Client: How does a binder hold a surface that mixes acids, bases and aromatic rings? The target is a DUF433 domain-containing protein from Uabimicrobium amorphum, and the binder is a nanobody.

Target: MLATEYPHLTTKNGAIIIENTRFKVIDIVECYLAYGWSPDEIHRQYPFLTKSQICSAMAYYHDNEQKIHEQILADTEEIERRRKNSKQITRTELLARMKK

Starting nanobody: QVQLVESGGGSVQAGGSLRLSCAASGSTFSINGMGWFRQAPGKEREGVAALNLLNGSTYYADSVKGRFTVSLDNAKNTVYLQMNSLKPEDTALYYCAAYRRVHPDPIDFGDAAYWGQGTQVTVSA

Predicted complex (target, then binder):
């Protein structure tokens, strides 16, 4: 087995990121969950990312869905305590998008 | 935790200019965008300008487009709002905000995670 199963990914500041970028795997996942963006759409929005990098992040996500969802939930709960705007996507709406 | 501190507000006559600063500190790796919002007395808070930290894209409300410019000093984790050709209608409390979510329109208020305490801008006729 290779030292990494997900090409283009590494660890930085306790997060899994796309190597040599600011992008965390969770950033890619949230594009998919919140907006339904395909790898092609994510690539169009961020042309400096290759589809190989994006797909590697998505592969990691699908292999670790529960762990990633738990992290998103924790982050979302912190945000909800500070919510001041009715247009914000709510915790309930985000959770619904994460269910299959 | 991310803390945001605005500065640069003040009073100016119509047609004048001001430059607002927003310095971010703390766990800034967790944020992917920064923006400026404003709220006039008795009105709803509205988005003014935003910067996507992941790709450098900028976004502006129609009411300020061509007059306001948002920029980033990455080394200082500081976002600026250059406000030119100011009008009395620009009078408001201006807030810096930080976003965690990646989106092509970061002015979407639904994703702002952190807010500054605001800096007053007053434009007299």
């Amino acid at each position: 087995m290779l030292a990494t199963e997900y090409p283009h990914l590494t660890t930085k500041n306790g997060a899994i990121i796309i190597e040599n970028t600011r992008f965390k795997v969770i950033d890619i996942v949230e594009c998919y969950l919140a907006y339904g963006w395909s790898p092609d759409e994510i690539h169009r929005q961020y042309p400096f990312l290759t589809k190989s990098q994006i797909c590697s992040a998505m592969a990691y996500y699908h292999d670790n869905e529960q762990k990633i969802h738990e992290q998103i939930l924790a982050d979302t709960e912190e945000i909800e305590r500070r919510r001041k705007n009715s247009k914000q996507i709510t915790r309930t709406e985000l959770l619904a998008r994460m269910k299959k | 935790q991310v803390q945001l501190v605005e500065s640069g507000g003040g009073s100016v006559q119509a047609g004048g200019s001001l430059r607002l600063s927003c310095a971010a500190s703390g766990s800034t790796f967790s944020i992917n965008g920064m923006g400026w919002f404003r709220q006039a007395p008795g009105k709803e808070r509205e988005g003014v300008a935003a910067l996507n930290l992941l790709n450098g894209s900028t976004y502006y409300a129609d009411s300020v487009k061509g007059r306001f410019t948002v920029s980033l000093d990455n080394a200082k984790n500081t976002v600026y709002l250059q406000m030119n050709s100011l009008k009395p209608e620009d009078t408001a409390l201006y807030y810096c905000a930080a976003y965690r979510r990646v989106h092509p329109d970061p002015i979407d208020f639904g994703d702002a995670a952190y807010w500054g305490q605001g800096t007053q801008v007053t434009v007299s006729a």

Consultant: It has to match charges and cover the oily patches between them. Every structure and outcome here is a model's prediction, plausible but untested by experiment. Numbering is sequential along each chain, with no antibody scheme.

Client: Each round modifies the incumbent, the best design so far. Round one swaps Leu53 to Trp, Leu54 to Asp and Pro104 to Gln. Both CDR2 leucines touch target Arg22, Leu54 also meets Phe23, and Pro104 lies against Trp37 and Gln45.

Consultant: The variant is less likely to bind, by the model, and has no reliable placement. Losing nonpolar cover over the aromatic rings may contribute.

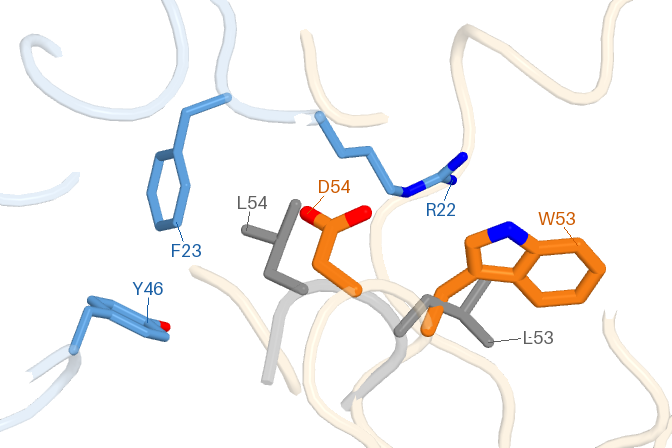
Leu54 to Asp and Leu53 to Trp, overlaid on the earlier pose near Arg22 and Phe23, with old side chains gray, new ones orange and target residues blue. Only one of the repeated predictions is pictured each time, with dashes for its possible hydrogen bonds; some don't hold up in repeat predictions, and the text doesn't count them.

Client: Round two tries Asn52 to Ile, Arg101 to Trp and Asp108 to Leu. Asn52 hydrogen-bonds to target Tyr46, Arg101 touches Ala34 and Tyr35, and Asp108 has no steady partner.

Consultant: Predicted binding is less likely, with no settled pose. Isoleucine cannot keep that hydrogen bond, but the swaps cannot be judged separately.

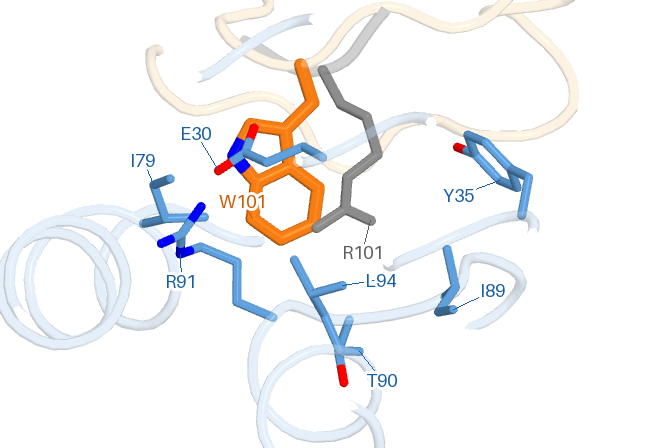
Arg101 to Trp near target Glu30, Tyr35 and Ile79.

Client: Round three has Phe29 to Asp, Asn32 to Gln and Arg101 to Trp. In CDR1, Phe29 rests against target Asn13, Ile17 and Lys24, while Asn32 hydrogen-bonds to Lys24 and Asp27.

Consultant: The model makes binding less likely and cannot place the nanobody dependably. Aspartate is probably a poor substitute for a ring beside Ile17.

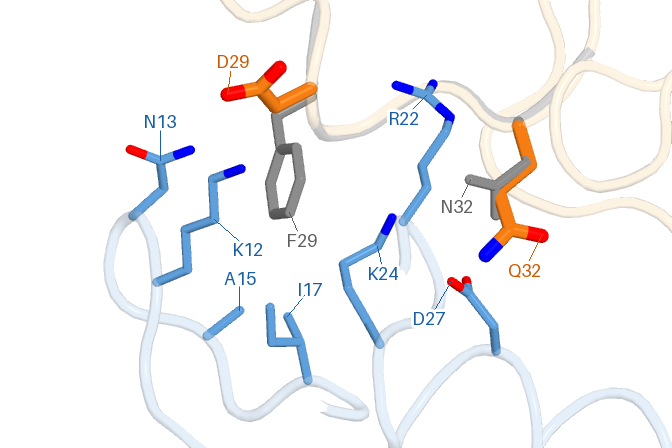
Phe29 to Asp and Asn32 to Gln, overlaid on the earlier pose near Ile17, Lys24 and Asp27.

Client: What about Asn32 to Asp, Leu53 to Ser and Val102 to Leu in round four? Asn32 and Leu53 start as before, and Val102 grazes target Tyr35 and Tyr46.

Consultant: This is less likely to bind, by the model, and its position is uncertain. An acid at 32 might repel target Asp27.

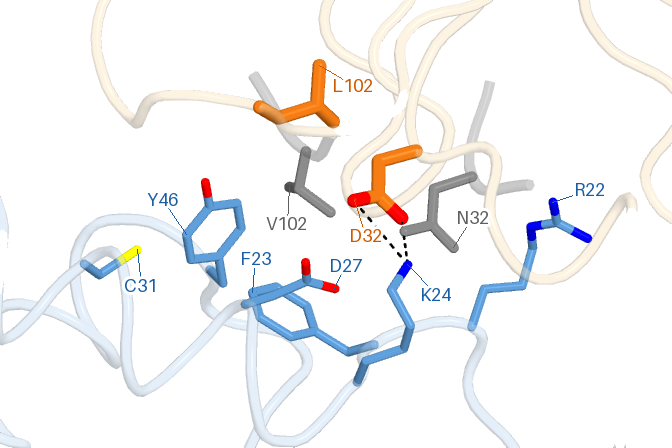
Val102 to Leu and Asn32 to Asp near target Lys24, Asp27 and Tyr46.

Client: Round five swaps Asn32 to Tyr, Leu54 to Tyr and Tyr114 to Phe. The first two face the target stretch from Arg22 to Asp27, and Tyr114 leans on Arg82.

Consultant: Binding is less likely in the prediction, and no trustworthy pose emerges. The added rings may crowd that stretch.

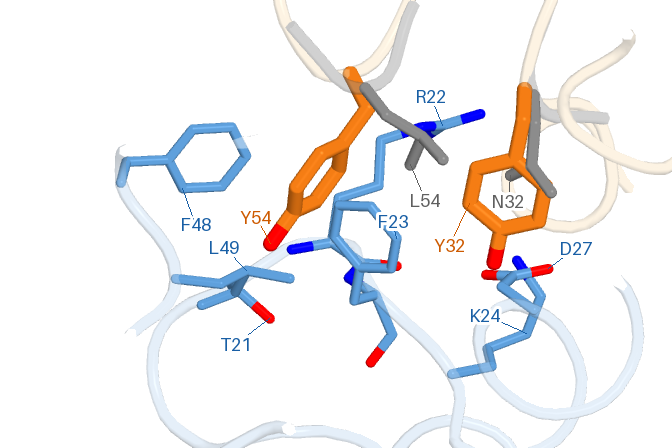
Leu54 to Tyr and Asn32 to Tyr, overlaid on the earlier pose near Arg22, Phe23 and Asp27.

Client: Round six brings Asn32 to Arg, His103 to Tyr and Pro106 to Lys. Asn32 bonds to target Lys24 and Asp27; in CDR3, His103 touches Tyr35 and Pro106 has no lasting contact.

Consultant: This one is more likely to bind, by the model, and becomes the incumbent. Arg32 forms a salt bridge with Asp27 and hydrogen-bonds to Arg22's backbone, despite the positive charges of Arg22 and Lys24 nearby. Tyr103 covers Glu30, Ala34 and Tyr35, while Lys106 brushes Tyr35. The pose shifts, and binder Arg101 pairs with Glu30. Better charge matching plausibly helps, though the swaps share the credit.

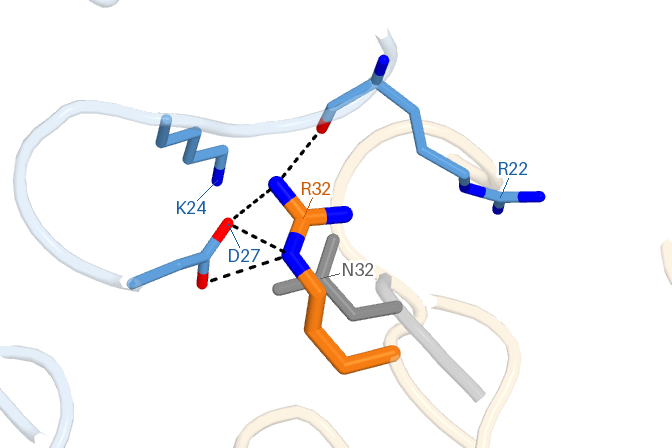
Asn32 to Arg beside target Arg22, Lys24 and Asp27.

Client: Round seven tries Leu53 to Tyr, Leu54 to Ser and Asp111 to Lys. Both leucines touch target Arg22, Leu54 also reaches Phe23, Asp27 and Tyr46, and Asp111 touches Ile79 and pairs with Arg83.

Consultant: Modelled binding is far less likely, without a credible pose. Serine probably covers too little, and lysine would confront Arg83 with like charge.

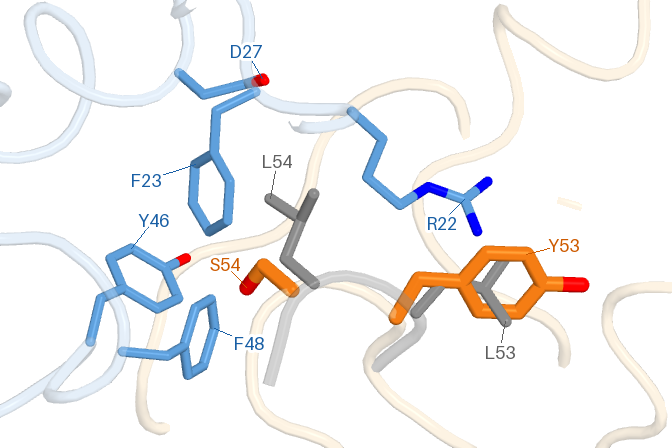
Leu54 to Ser and Leu53 to Tyr, overlaid on the earlier pose near Arg22, Phe23 and Tyr46.

Client: Round eight has Arg32 to Gly, Arg101 to Lys and Pro104 to Ile. Arg32 pairs with target Asp27. Arg101 pairs with Glu30 and hydrogen-bonds to Thr76 and Ile72's backbone. Pro104 sits against Cys31, Trp37, Gln45 and Tyr46.

Consultant: The model rates it far less likely to bind and leaves its placement unresolved. Glycine removes a salt bridge, and lysine may not reproduce arginine's spread of hydrogen bonds.

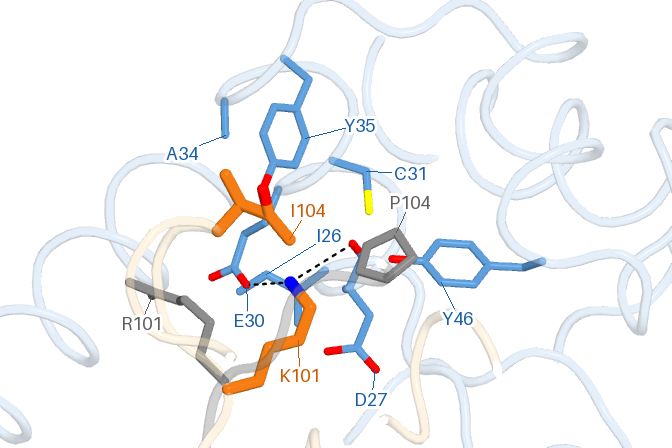
Arg101 to Lys and Pro104 to Ile near target Glu30, Cys31 and Tyr46.

Client: Round nine swaps Arg32 to Asn, Tyr103 to His, Asp105 to Asn and Lys106 to Gly. Arg32 holds target Asp27, and the others all meet Tyr35, Asp105 through a hydrogen bond.

Consultant: It is less likely to bind, by the model. In a shifted pose, Asn32 hydrogen-bonds to Lys24 and Asp27, His103 keeps only Tyr35, Asn105 skims Gln45 and Gly106 has no steady partner. The lost salt bridge and thinner helix coverage may both matter.

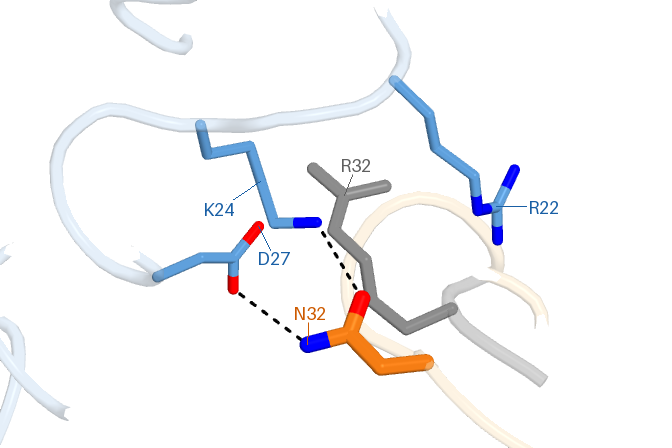
Arg32 to Asn beside target Arg22, Lys24 and Asp27.

Client: Round ten is Val102 to Leu, Tyr103 to Asn, Asp111 to Ser and Tyr114 to Asp. In order, these graze target Tyr46, cover Glu30, Ala34 and Tyr35, pair with Arg83, and lean on Arg82.

Consultant: Binding comes out less likely in the model. The pose moves, Leu102 reaches Asp27 and Tyr46, and Asp114 pairs with Arg82. But Asn103 and Ser111 hardly engage the target, which perhaps outweighs those gains.

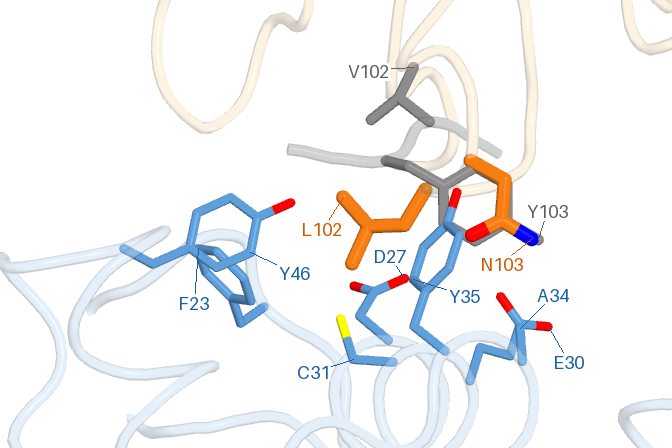
Tyr103 to Asn and Val102 to Leu near target Asp27, Tyr35 and Tyr46.

Client: Round eleven tries Leu53 to Asp, Arg101 to Asp and Tyr114 to Asp, where the incumbent meets target Arg22, Glu30 and Arg82 respectively.

Consultant: The prediction is that it is far less likely to bind, with no dependable pose. Asp101 would turn attraction to Glu30 into repulsion, a reasonable suspect.

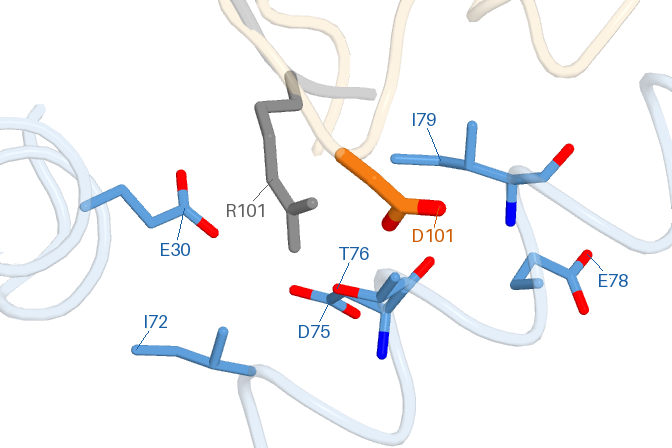
Arg101 to Asp, overlaid on the earlier pose near Glu30, Asp75 and Thr76.

Client: Round twelve is Arg32 to Asn alone, at the contact with target Asp27, Lys24 and Arg22's backbone.

Consultant: By the model, it is less likely to bind. Asn32 hydrogen-bonds to Lys24 and Asp27, but the pose shifts, Arg101 releases Ile72's backbone and Tyr103 leaves Glu30. This isolates a benefit of arginine, probably its reach and its charge opposite Asp27.

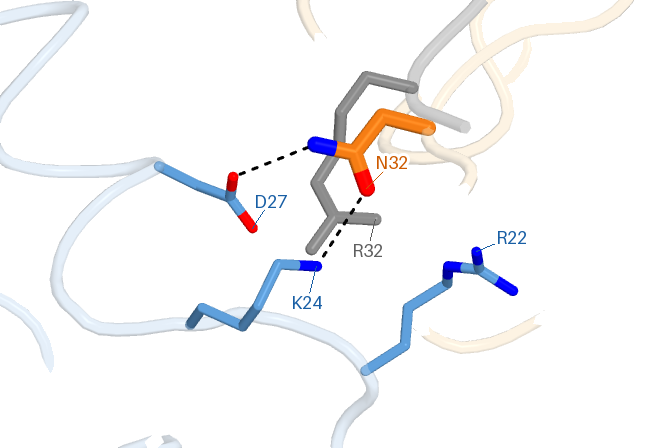
Arg32 to Asn with target Arg22, Lys24 and Asp27.

Client: Round thirteen swaps Phe29 to Glu, Leu53 to Tyr and Arg101 to Asn. Their target partners include Ile17 and Lys24 for Phe29, Arg22 for Leu53, and Glu30 and Thr76 for Arg101.

Consultant: Computed binding is far less likely, and the placement is unreliable. Asparagine probably cannot span Glu30 and Thr76, though the other swaps may hurt too.

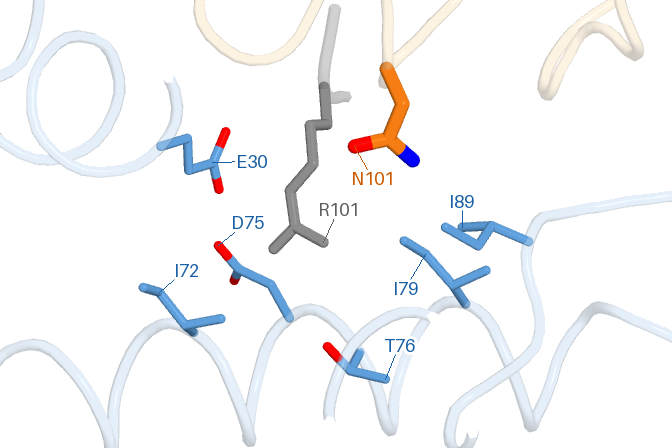
Arg101 to Asn near target Glu30, Ile72 and Thr76.

Client: Round fourteen changes only Lys106 to Leu. The lysine just brushes target Tyr35.

Consultant: The variant is far less likely to bind, by the model. Leu106 touches Gln88, the pose shifts, and Arg101 loses its bond to Ile72's backbone. These contacts do not explain so large a drop.

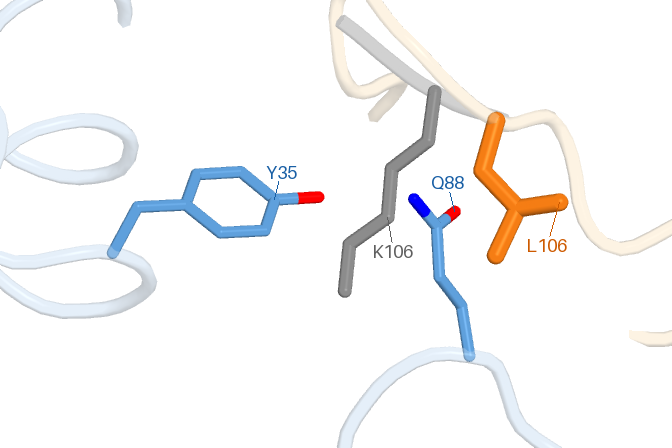
Lys106 to Leu with target Tyr35 and Gln88.

Client: Round fifteen is Arg100 to Leu. The arginine forms a salt bridge with target Asp75 and touches Glu78 and Ile79.

Consultant: The model finds it more likely to bind, making it the incumbent. The pose adjusts, and Leu100 rests on Ile79 alone. A nonpolar partner for Ile79 may be worth more than a salt bridge competing with water.

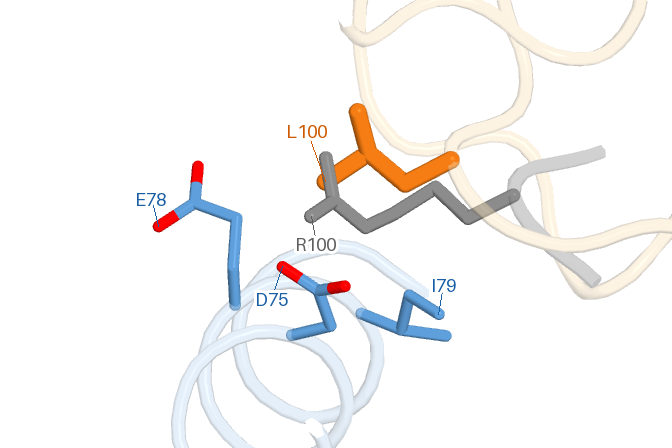
Arg100 to Leu beside target Asp75, Glu78 and Ile79.

Client: Round sixteen has Ile31 to Leu, Asn55 to Asp and Ala113 to Asp. Ile31's backbone bonds to target Arg22, Asn55 touches Tyr46, and Ala113 touches Arg82.

Consultant: Predicted binding is more likely, so all three carry forward. Leu31 keeps the backbone bond, and Asp55 meets Tyr46 and Phe48. Asp113 makes a backbone hydrogen bond with Arg82 and a salt bridge with Arg83. An acid suits those arginines, although its contribution is not isolated.

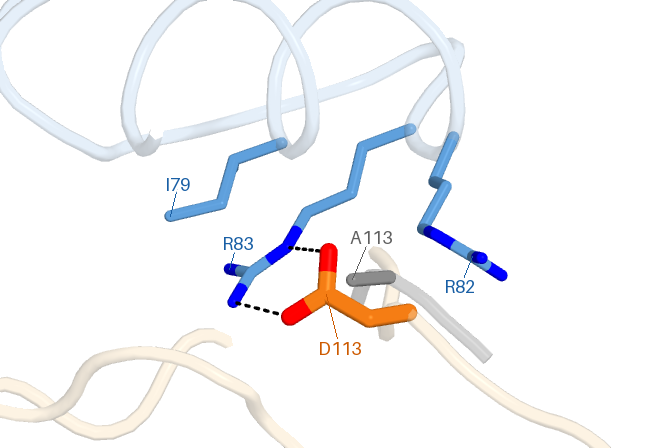
Ala113 to Asp near target Ile79, Arg82 and Arg83.

Client: Round seventeen swaps Ser57 to Lys, Tyr103 to Leu, Asp105 to Gly and Gly110 to Ser. Ser57 has no steady contact, Tyr103 covers target Glu30, Cys31, Ala34 and Tyr35, Asp105 grazes Gln45, and Gly110 grazes Asn85.

Consultant: It is more likely to bind, by the model, and takes over as incumbent. Leu103 retains Glu30, Ala34 and Tyr35, while Pro104 picks up Cys31. Lys57 skims Gln45, and Gly105 and Ser110 make no lasting contact. The loop may fit better, but the contacts offer no clear cause.

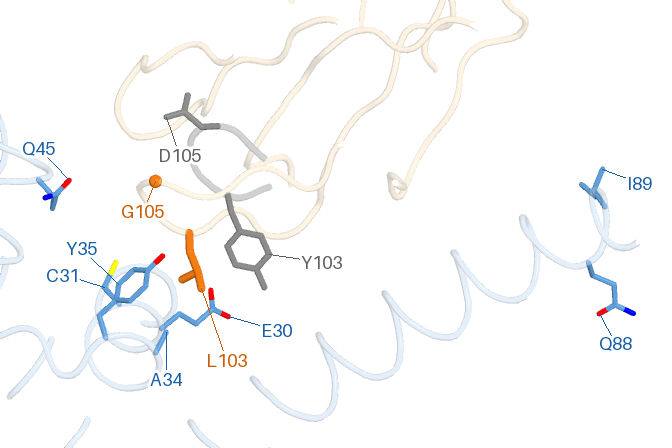
Tyr103 to Leu and Asp105 to Gly near target Glu30, Ala34, Tyr35 and Gln45.

Client: Round eighteen is Pro104 to Arg. The proline nestles against target Cys31, Trp37 and Tyr46, and its backbone bonds to Tyr35.

Consultant: Binding is far less likely, according to the model. Arg104 keeps the backbone bond and touches Tyr35 but abandons the other partners. Proline's compact, rigid ring probably both fills this hollow and shapes the loop.

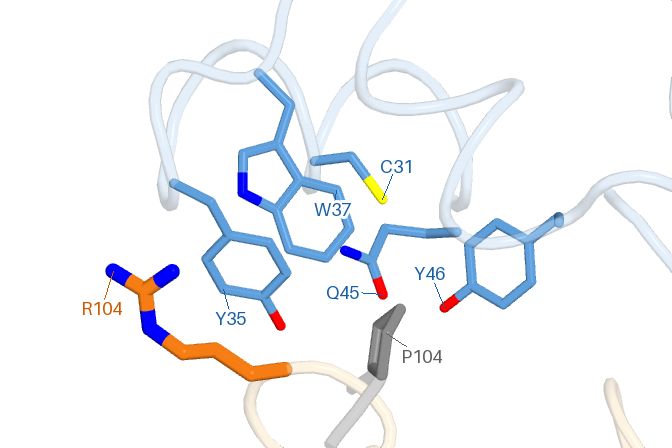
Pro104 to Arg near target Cys31, Tyr35, Trp37 and Tyr46.

Client: Which design is best overall?

Consultant: The round seventeen design, which is far more likely to bind than the start, by the model, and has a confidently predicted interface.

Its sequence: QVQLVESGGGSVQAGGSLRLSCAASGSTFSLRGMGWFRQAPGKEREGVAALNLLDGKTYYADSVKGRFTVSLDNAKNTVYLQMNSLKPEDTALYYCAAYLRVLPGKIDFSDADYWGQGTQVTVSA

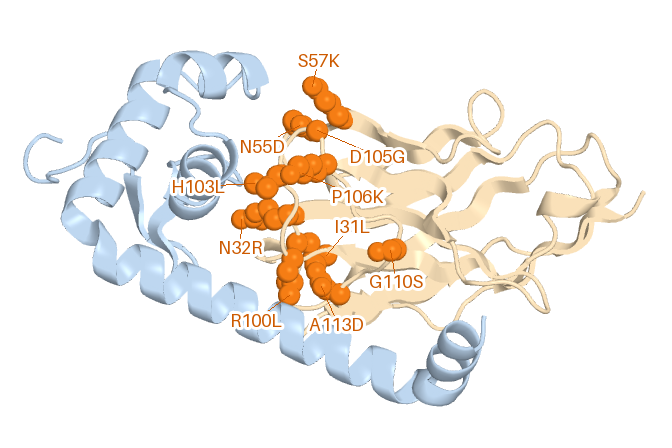
The final complex, with the target pale blue, the binder pale orange and side chains that differ from the start as orange spheres.

Client: So what does this target want?

Consultant: The predictions favor arginine at binder positions 32 and 101, opposite target Asp27 and Glu30, and acids at 108 and 113, facing Arg83. They favor nonpolar cover from Leu100 on Ile79, Leu103 on Ala34 and Tyr35, and Pro104 among Cys31, Trp37 and Tyr46. Phe29, Leu53 and Leu54 cover the patch around Arg22, though their replacements, like those of Arg101, appear only in combinations. Lys106 is favored for unclear reasons. Single swaps argue against Asn32, Arg100 and especially Leu106 and Arg104, while combined swaps suggest avoiding like charges facing Asp27, Glu30 or Arg83.